# Side-chain swaps in a minibinder against a lytic cellulose monooxygenase

A histidine marked the site, lying just past an apparent signal peptide, where enzymes of this family carry a ligand for their catalytic copper. The target was a C4-dehydrogenating lytic cellulose monooxygenase from Dothideomycetes, and its partner was an 87-residue minibinder. All structures and binding outcomes here were computed predictions, and none was measured experimentally.

Target sequence: MFSLVTQLALALAPSFCLAHYTLGITTISTNTSAEWQYVRMTENHYNSAPLEDPSLPAIRCFEDPSLPKTSVATMAAGSNIAFKASNTIGHPGPILFYMAKAPEDTDISTWKADGEVWFKIYEKGATVDSTGVHFQTGMDSINATIPANVPAGDYLVRAEHIGLHKMKKPQFYIGCAQVRVTGGGSGTPGPLVAFPGAYEMDNAGISFNLYGSPVIPYPIPGPAVWKG

Starting binder: MYKVRVKNEKGEIIVPMEGLSEKESAEKQLEILEKAKEEIFEKAKELGVKDLSGSPIYVYEDGEWEPRARNGAKDEEELLDLLKNLF

Predicted structure:
Amino acid sequence: MFSLVTQLALALAPSFCLAHYTLGITTISTNTSAEWQYVRMTENHYNSAPLEDPSLPAIRCFEDPSLPKTSVATMAAGSNIAFKASNTIGHPGPILFYMAKAPEDTDISTWKADGEVWFKIYEKGATVDSTGVHFQTGMDSINATIPANVPAGDYLVRAEHIGLHKMKKPQFYIGCAQVRVTGGGSGTPGPLVAFPGAYEMDNAGISFNLYGSPVIPYPIPGPAVWKG
Amino acid sequence: MYKVRVKNEKGEIIVPMEGLSEKESAEKQLEILEKAKEEIFEKAKELGVKDLSGSPIYVYEDGEWEPRARNGAKDEEELLDLLKNLF
Repeated sequence: MFSLVTQLALALAPSFCLAHYTLGITTISTNTSAEWQYVRMTENHYNSAPLEDPSLPAIRCFEDPSLPKTSVATMAAGSNIAFKASNTIGHPGPILFYMAKAPEDTDISTWKADGEVWFKIYEKGATVDSTGVHFQTGMDSINATIPANVPAGDYLVRAEHIGLHKMKKPQFYIGCAQVRVTGGGSGTPGPLVAFPGAYEMDNAGISFNLYGSPVIPYPIPGPAVWKG
Repeated sequence: MYKVRVKNEKGEIIVPMEGLSEKESAEKQLEILEKAKEEIFEKAKELGVKDLSGSPIYVYEDGEWEPRARNGAKDEEELLDLLKNLF
């Protein structure tokens, strides 16, 4: 009866190996995109490998400009955007979201977002107790709410998870969605930072010793969250 | 060349991760991890250890051993999941 379904199931690729992932699928409200519909295609699209050097221009959006351009999603200020990982997120580390507003009359699909144009909208760090520093793991997506007071316009939304399981060798998992934000308000986003620039290898939240003694709180990298 | 070390009070288990790299297919990576899992549990049996959940795990990478898990795994399924997350 279900022989054909069984044969289709046998065409499954092996599930995963290394806990590496891309962030190429978005959900806005209840609408889940196709892979690479609204997220700029990343250099790791074929192997899910992380970025490991935060000084490279790739730290911005991890994009490969030789790949096809992607589309722009429309969403309301104050609504949620989720990025689905291609593999369950099992590495310990923070979740960070930034936005950058494209200038007027700029085609966001080609905008490089170079310079101090990025502001943080969400961060999730760790809890700490006598047994260690504890991060959320085991999730299949990461998400943030677009601040209700952000000015309307075209934005990149930069979703990031930093794997801290390797001492001195952080793993950056990044996706930039291209969104047109409607509604919003007259807020003045900031502090503004640049990628590259905001992260350096000697930053305490980048080169963090997850296994050290004494156990210390995790210092989240980057600027303060803009609350609107 | 990656290696995995599982420390236990009765001894330590070291297995190589021959050929593991980002450049291999997911299927090949899984084969390597499955082999390491099996070897770890075979060597645990030789030590008289049934449960590795209290055994910290280290990875050899770039000339150094580094801690990667404070606690290991109680069974093979947990160990395979843990091995996937070490890298």

In the starting model, the binder's last residue, Phe87, hydrogen-bonded through its backbone to that histidine, target His20, and to target His165 and Gln171. The binder's first helix lay against target Cys17 and Leu18, while its third and fourth strands faced target Lys166, Lys169 and Tyr211. Every swap was made in the binder, on the best design so far, and judged against that design.

## Trial 1

Swapping asparagine 85 to valine, in the second helix, left predicted affinity about the same. Both residues rested against target Ala19 and Gly90 and made a backbone hydrogen bond to target His91, suggesting that the side-chain amide was dispensable. The swap was not kept.

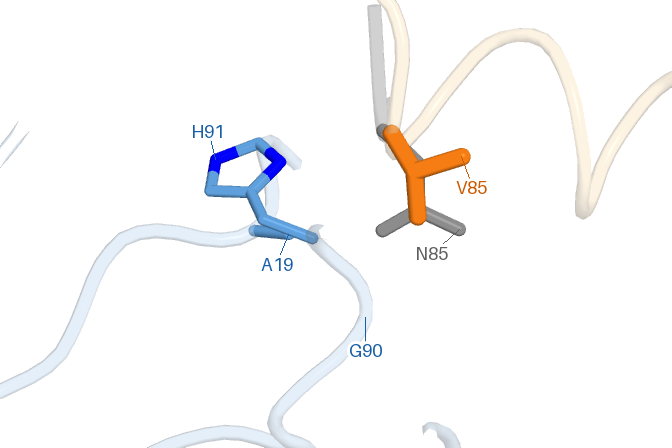
Asparagine 85 to valine, with the old side chain in gray, the new one in orange and target Ala19, Gly90 and His91 in blue. Dashes in these pictures mark polar contacts in a single prediction; the description keeps to bonds found in a majority of the models.

## Trial 2

With glutamate 66 to lysine and arginine 68 to glutamine, both in the fourth strand, predicted binding was weaker. Binder Glu66 had hydrogen-bonded to the backbone of target Met167. Binder Arg68 had leaned on target Lys166 despite their like charges, with its backbone bonded to target Tyr211. The variant could not be placed reliably and was dropped. A new positive charge at position 66, near the target's lysines, may have contributed.

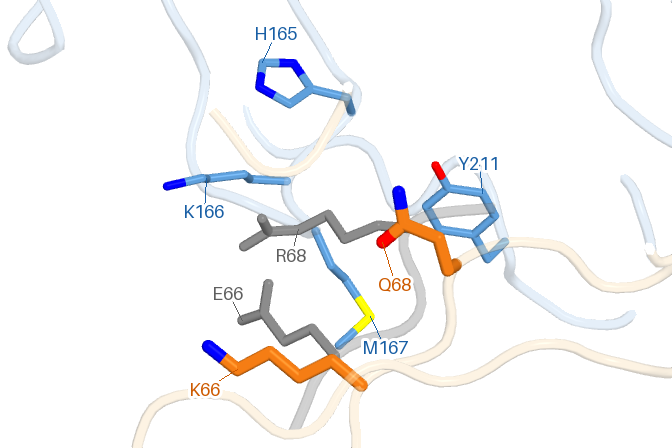
Arginine 68 to glutamine and glutamate 66 to lysine, with target Lys166, Met167 and Tyr211.

## Trial 3

This trial combined glutamate 27 to aspartate, proline 67 to asparagine, arginine 68 to glutamine and leucine 86 to valine. Predicted affinity hardly moved, and the starting design stayed. Binder Gln68 kept the backbone bond to target Tyr211 but shed both the packing and the charge conflict with target Lys166. Binder Asn67 lost contact with target Met167, while binder Val86 gained a backbone bond to target Lys166. Gains and losses may have cancelled, but arginine at 68 was not essential in this combination.

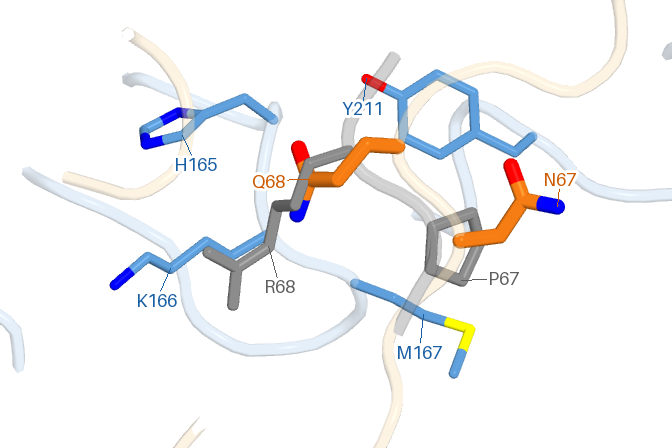
Arginine 68 to glutamine and proline 67 to asparagine, with target Lys166, Met167 and Tyr211.

## Trial 4

Glutamate 66 to isoleucine and arginine 70 to methionine were together predicted to destabilize the complex greatly, and both were discarded. Binder Arg70, in a loop, had lain against target Tyr211, and isoleucine could not supply the glutamate's hydrogen bond to target Met167. With no dependable pose for the variant, neither swap could be singled out.

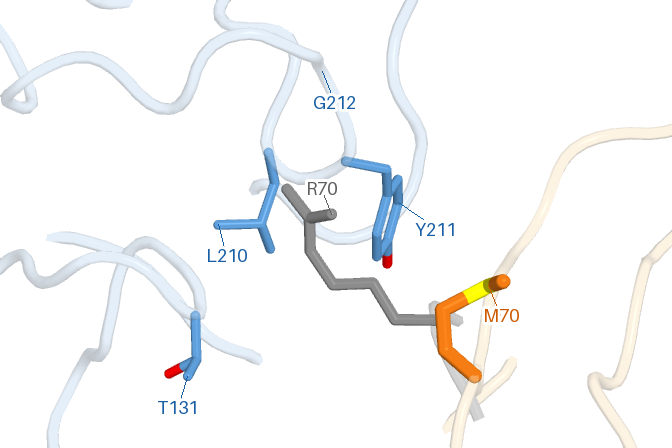
Arginine 70 to methionine, with target Leu210, Tyr211 and Gly212.

## Trial 5

The loop swap lysine 23 to asparagine gave higher predicted affinity. The lysine had made no lasting contact, and the asparagine only grazed target Asn47, so the contacts did little to explain the gain. This variant became the best design so far.

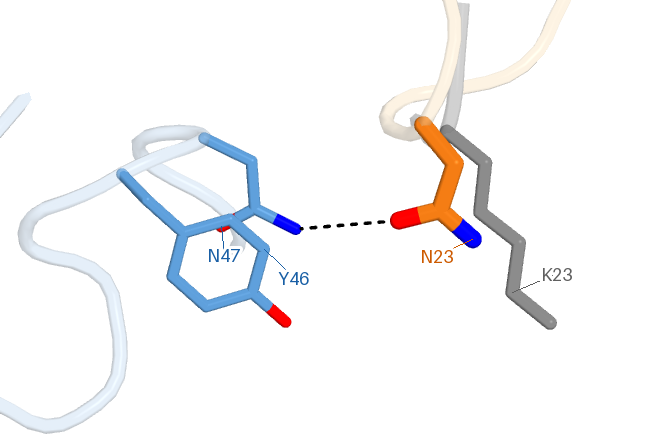
Lysine 23 to asparagine, with target Tyr46 and Asn47.

## Trial 6

After leucine 20 to methionine, leucine 30 to isoleucine, glutamate 61 to leucine and proline 67 to alanine, predicted binding was weaker. The binder shifted on the target. Its position 61, in the third strand, lost salt bridges to target Lys166 and Lys169. Binder Met20 let go of target Leu18, and the smaller binder Ala67 scarcely reached target Tyr211. New contacts elsewhere apparently failed to compensate, and the set was dropped.

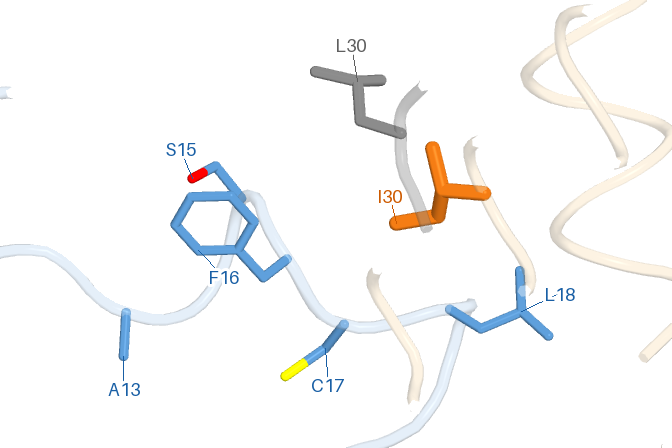
Leucine 30 to isoleucine, with target Phe16, Cys17 and Leu18.

## Trial 7

Pairing arginine 68 to glutamate with leucine 86 to isoleucine made predicted affinity far lower. An acid beside target Lys166 might have looked complementary, and binder Leu86 had only brushed target His165 and Lys166, yet no reliable pose emerged. Simple charge matching did not explain the result. Neither swap was retained.

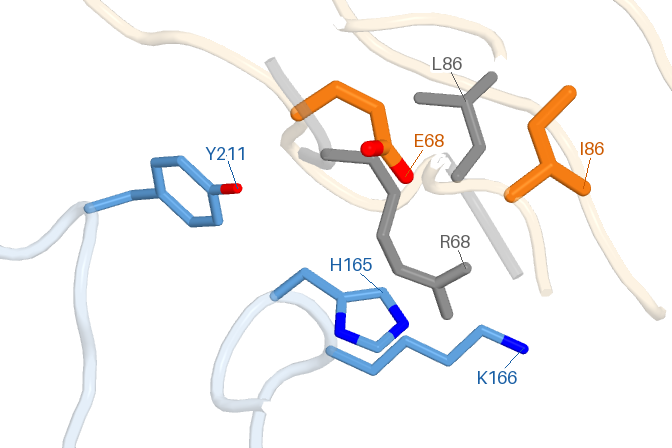
Arginine 68 to glutamate and leucine 86 to isoleucine, with target His165, Lys166 and Tyr211.

## Trial 8

Two charge reversals, glutamate 22 to lysine and glutamate 61 to arginine, left predicted binding much weaker. Binder Glu22, in a loop, had hydrogen-bonded to target His20, and binder Glu61 had paired with target Lys166 and Lys169. The variant's placement was uncertain, but attraction to this basic patch had plausibly turned into repulsion. Both glutamates stayed.

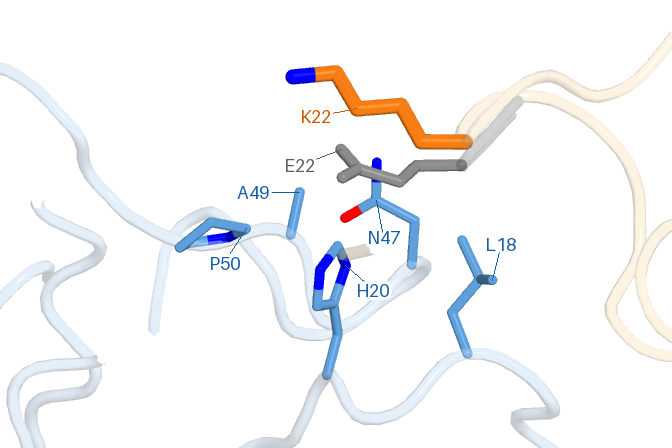
Glutamate 22 to lysine, with the variant overlaid on the earlier design's pose beside target His20 and Ala49.

## Trial 9

The swaps were glutamine 29 to glutamate, leucine 30 to phenylalanine, lysine 84 to tryptophan and leucine 86 to proline. They were predicted to destabilize the complex severely and were set aside. The binder's helical residues Gln29, Leu30 and Lys84 had all touched target Cys17, with the glutamine also hydrogen-bonding to the target backbone. No trustworthy pose resulted, leaving aromatic crowding, a lost hydrogen-bond donor and proline's backbone restriction as possible causes.

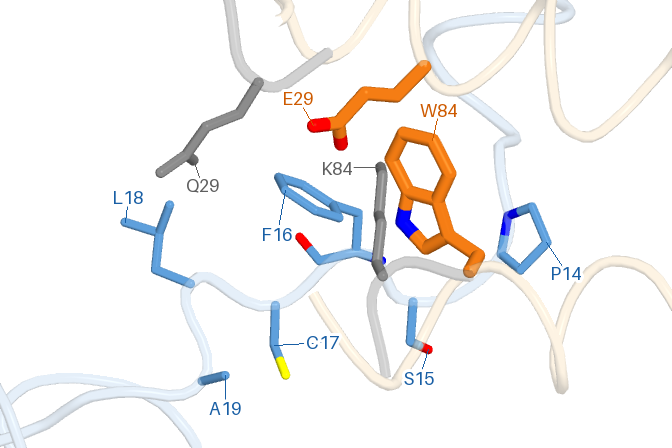
Lysine 84 to tryptophan and glutamine 29 to glutamate, with target Cys17, Leu18 and Ala19.

## Trial 10

On its own, arginine 68 to valine gave far lower predicted affinity. The model found no convincing placement, and the arginine stayed. A short, branched side chain may have been unable to lie along target Lys166 or to support the backbone bond to target Tyr211, which the longer glutamine had preserved.

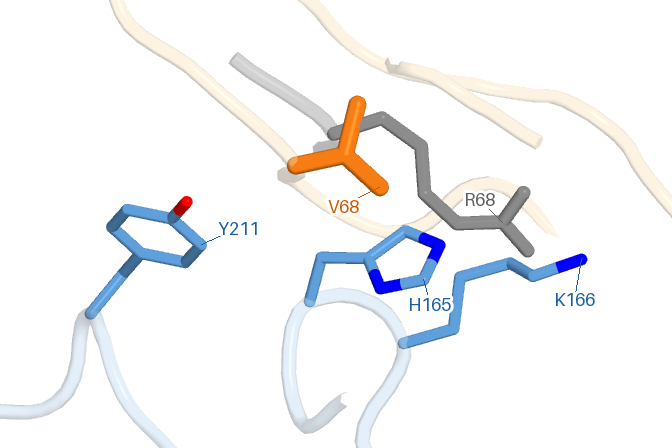
Arginine 68 to valine, with target His165, Lys166 and Tyr211.

## Trial 11

When leucine 33 to isoleucine accompanied arginine 68 to serine, predicted binding was far weaker. The pose was unresolved and the pair was rejected. Binder Leu33, in the first helix, had only skimmed target Cys17 and Leu18, so shortening residue 68 seemed the likelier cause.

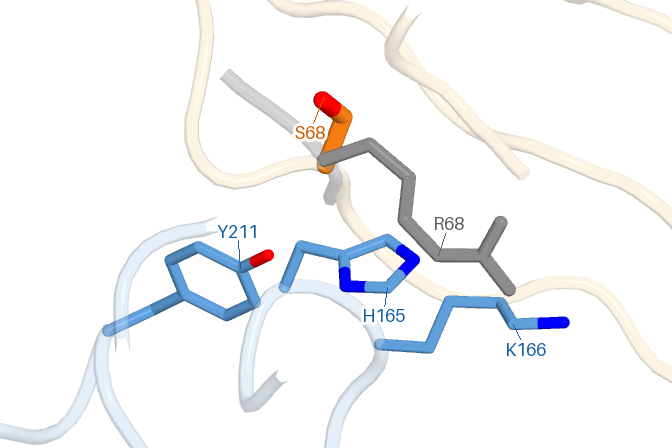
Arginine 68 to serine, with target His165, Lys166 and Tyr211.

## Trial 12

Leucine 20 to isoleucine, alanine 26 to leucine, arginine 70 to glutamate and phenylalanine 87 to isoleucine came together. Predicted affinity was much lower, and none was kept. Binder Leu20 and Phe87 had contacted target Leu18, and binder Ala26 had sat against target Ser15 and Phe16. Binder Arg70 had engaged target Tyr211 and the backbone of target Leu210. Bulk at 26 or reversed charge at 70 could have hurt, but there was no reliable structure to consult.

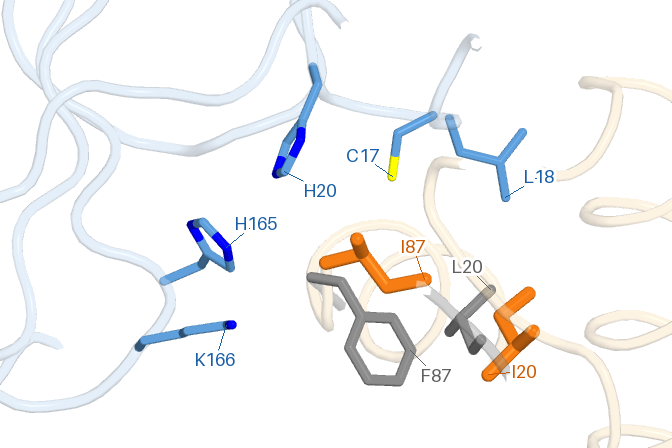
Phenylalanine 87 to isoleucine and leucine 20 to isoleucine, with target Cys17, Leu18 and His20.

## Trial 13

With lysine 10 to glutamate and phenylalanine 87 to leucine, predicted binding was far stronger. Binder position 10, in a loop, had no steady contact before or after. Binder Leu87 kept the backbone bonds to target His20 and Gln171, but nestled against target Cys17 instead of Leu18. The smaller hydrophobic side chain may have seated the chain end better, though neither swap was tested alone. Both were carried forward.

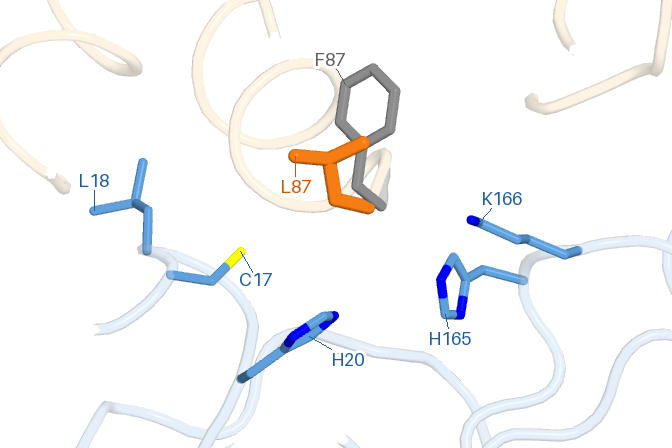
Phenylalanine 87 to leucine, with target Cys17, Leu18 and His20.

## Trial 14

Serine 25 to leucine, aspartate 75 to asparagine, aspartate 81 to asparagine and asparagine 85 to phenylalanine were jointly predicted to stabilize the complex. Where the serine had just grazed target Ser15, binder Leu25 packed against target Pro14 and Phe16. Binder Phe85 kept its contacts with target Gly90 and His91 and added target Ala19 and Thr88. Neither new asparagine made steady contact. Burying more nonpolar surface was a plausible reason for the gain, and all four swaps entered the best design so far.

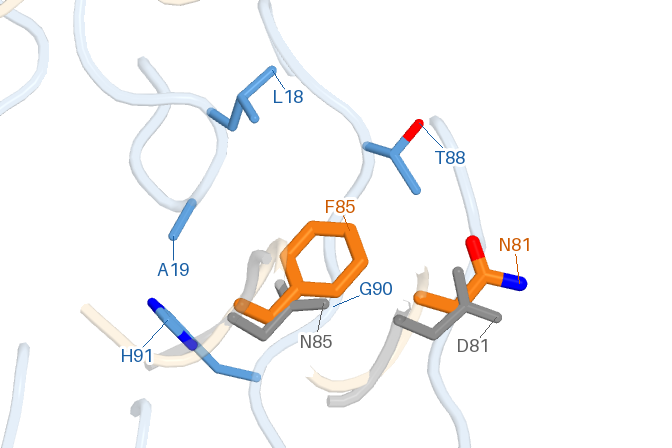
Asparagine 85 to phenylalanine and aspartate 81 to asparagine, with target Ala19, Thr88, Gly90 and His91.

## Trial 15

Glycine 11 to asparagine, in the second strand, and lysine 45 to arginine, in the first helix, gave far lower predicted affinity. Neither position steadily touched the target in either design, so the contacts offered no explanation. The swaps were dropped.

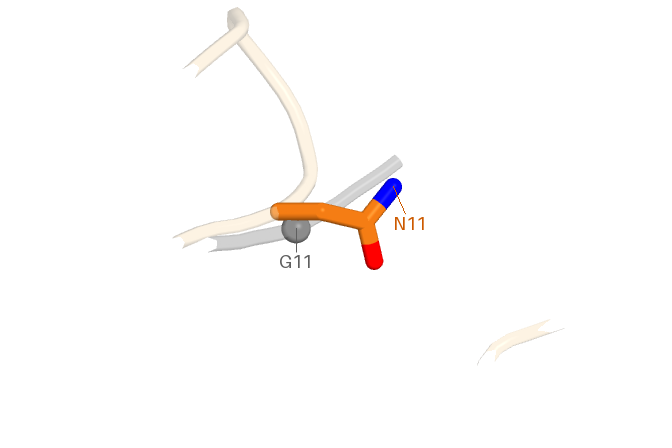
Glycine 11 to asparagine, with no target residue near enough to be drawn.

## The final design

The design from trial 14 was the best overall, with far stronger predicted binding than the start. It carried Glu10, Asn23, Leu25, Asn75, Asn81, Phe85 and Leu87, and its interface was modelled with confidence.

Final binder: MYKVRVKNEEGEIIVPMEGLSENELAEKQLEILEKAKEEIFEKAKELGVKDLSGSPIYVYEDGEWEPRARNGAKNEEELLNLLKFLL

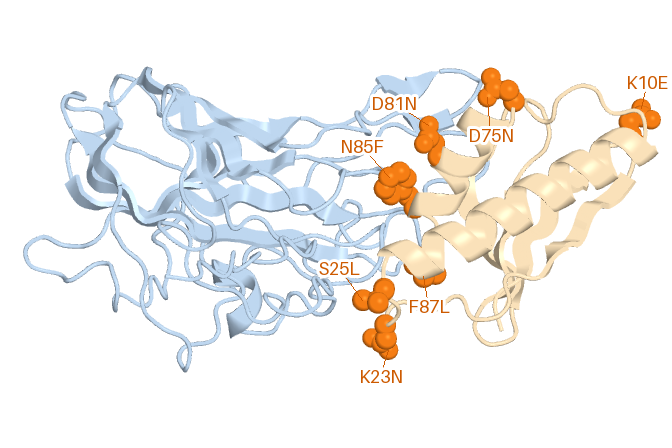
The final complex, with the target in pale blue, the binder in pale orange and side chains that differ from the start as orange spheres.

## What this target wanted from a binder

The predictions favored a binder whose terminal backbone bonded to target His20, His165 and Gln171, with hydrophobic side chains around the site: leucine at 87, phenylalanine at 85 and leucine at 25. Each of these arrived alongside other swaps. Binder Ala26, Gln29 and Leu30 held the target's stretch from Ser15 to Leu18 through packing and hydrogen bonds.

They also favored acids at binder positions 22, 61 and 66, facing target Lys166 and Lys169. Around target Tyr211, the preferred arrangement was binder Pro67, Arg70 and a long, non-acidic side chain at 68, where arginine served and glutamine was tolerated in one combination.

The clearest swap to avoid was valine at 68. With less certainty, since swaps were combined, the predictions disfavored serine or glutamate there, replacing the three acids or binder Arg70, and adding aromatic bulk at binder positions 30 and 84.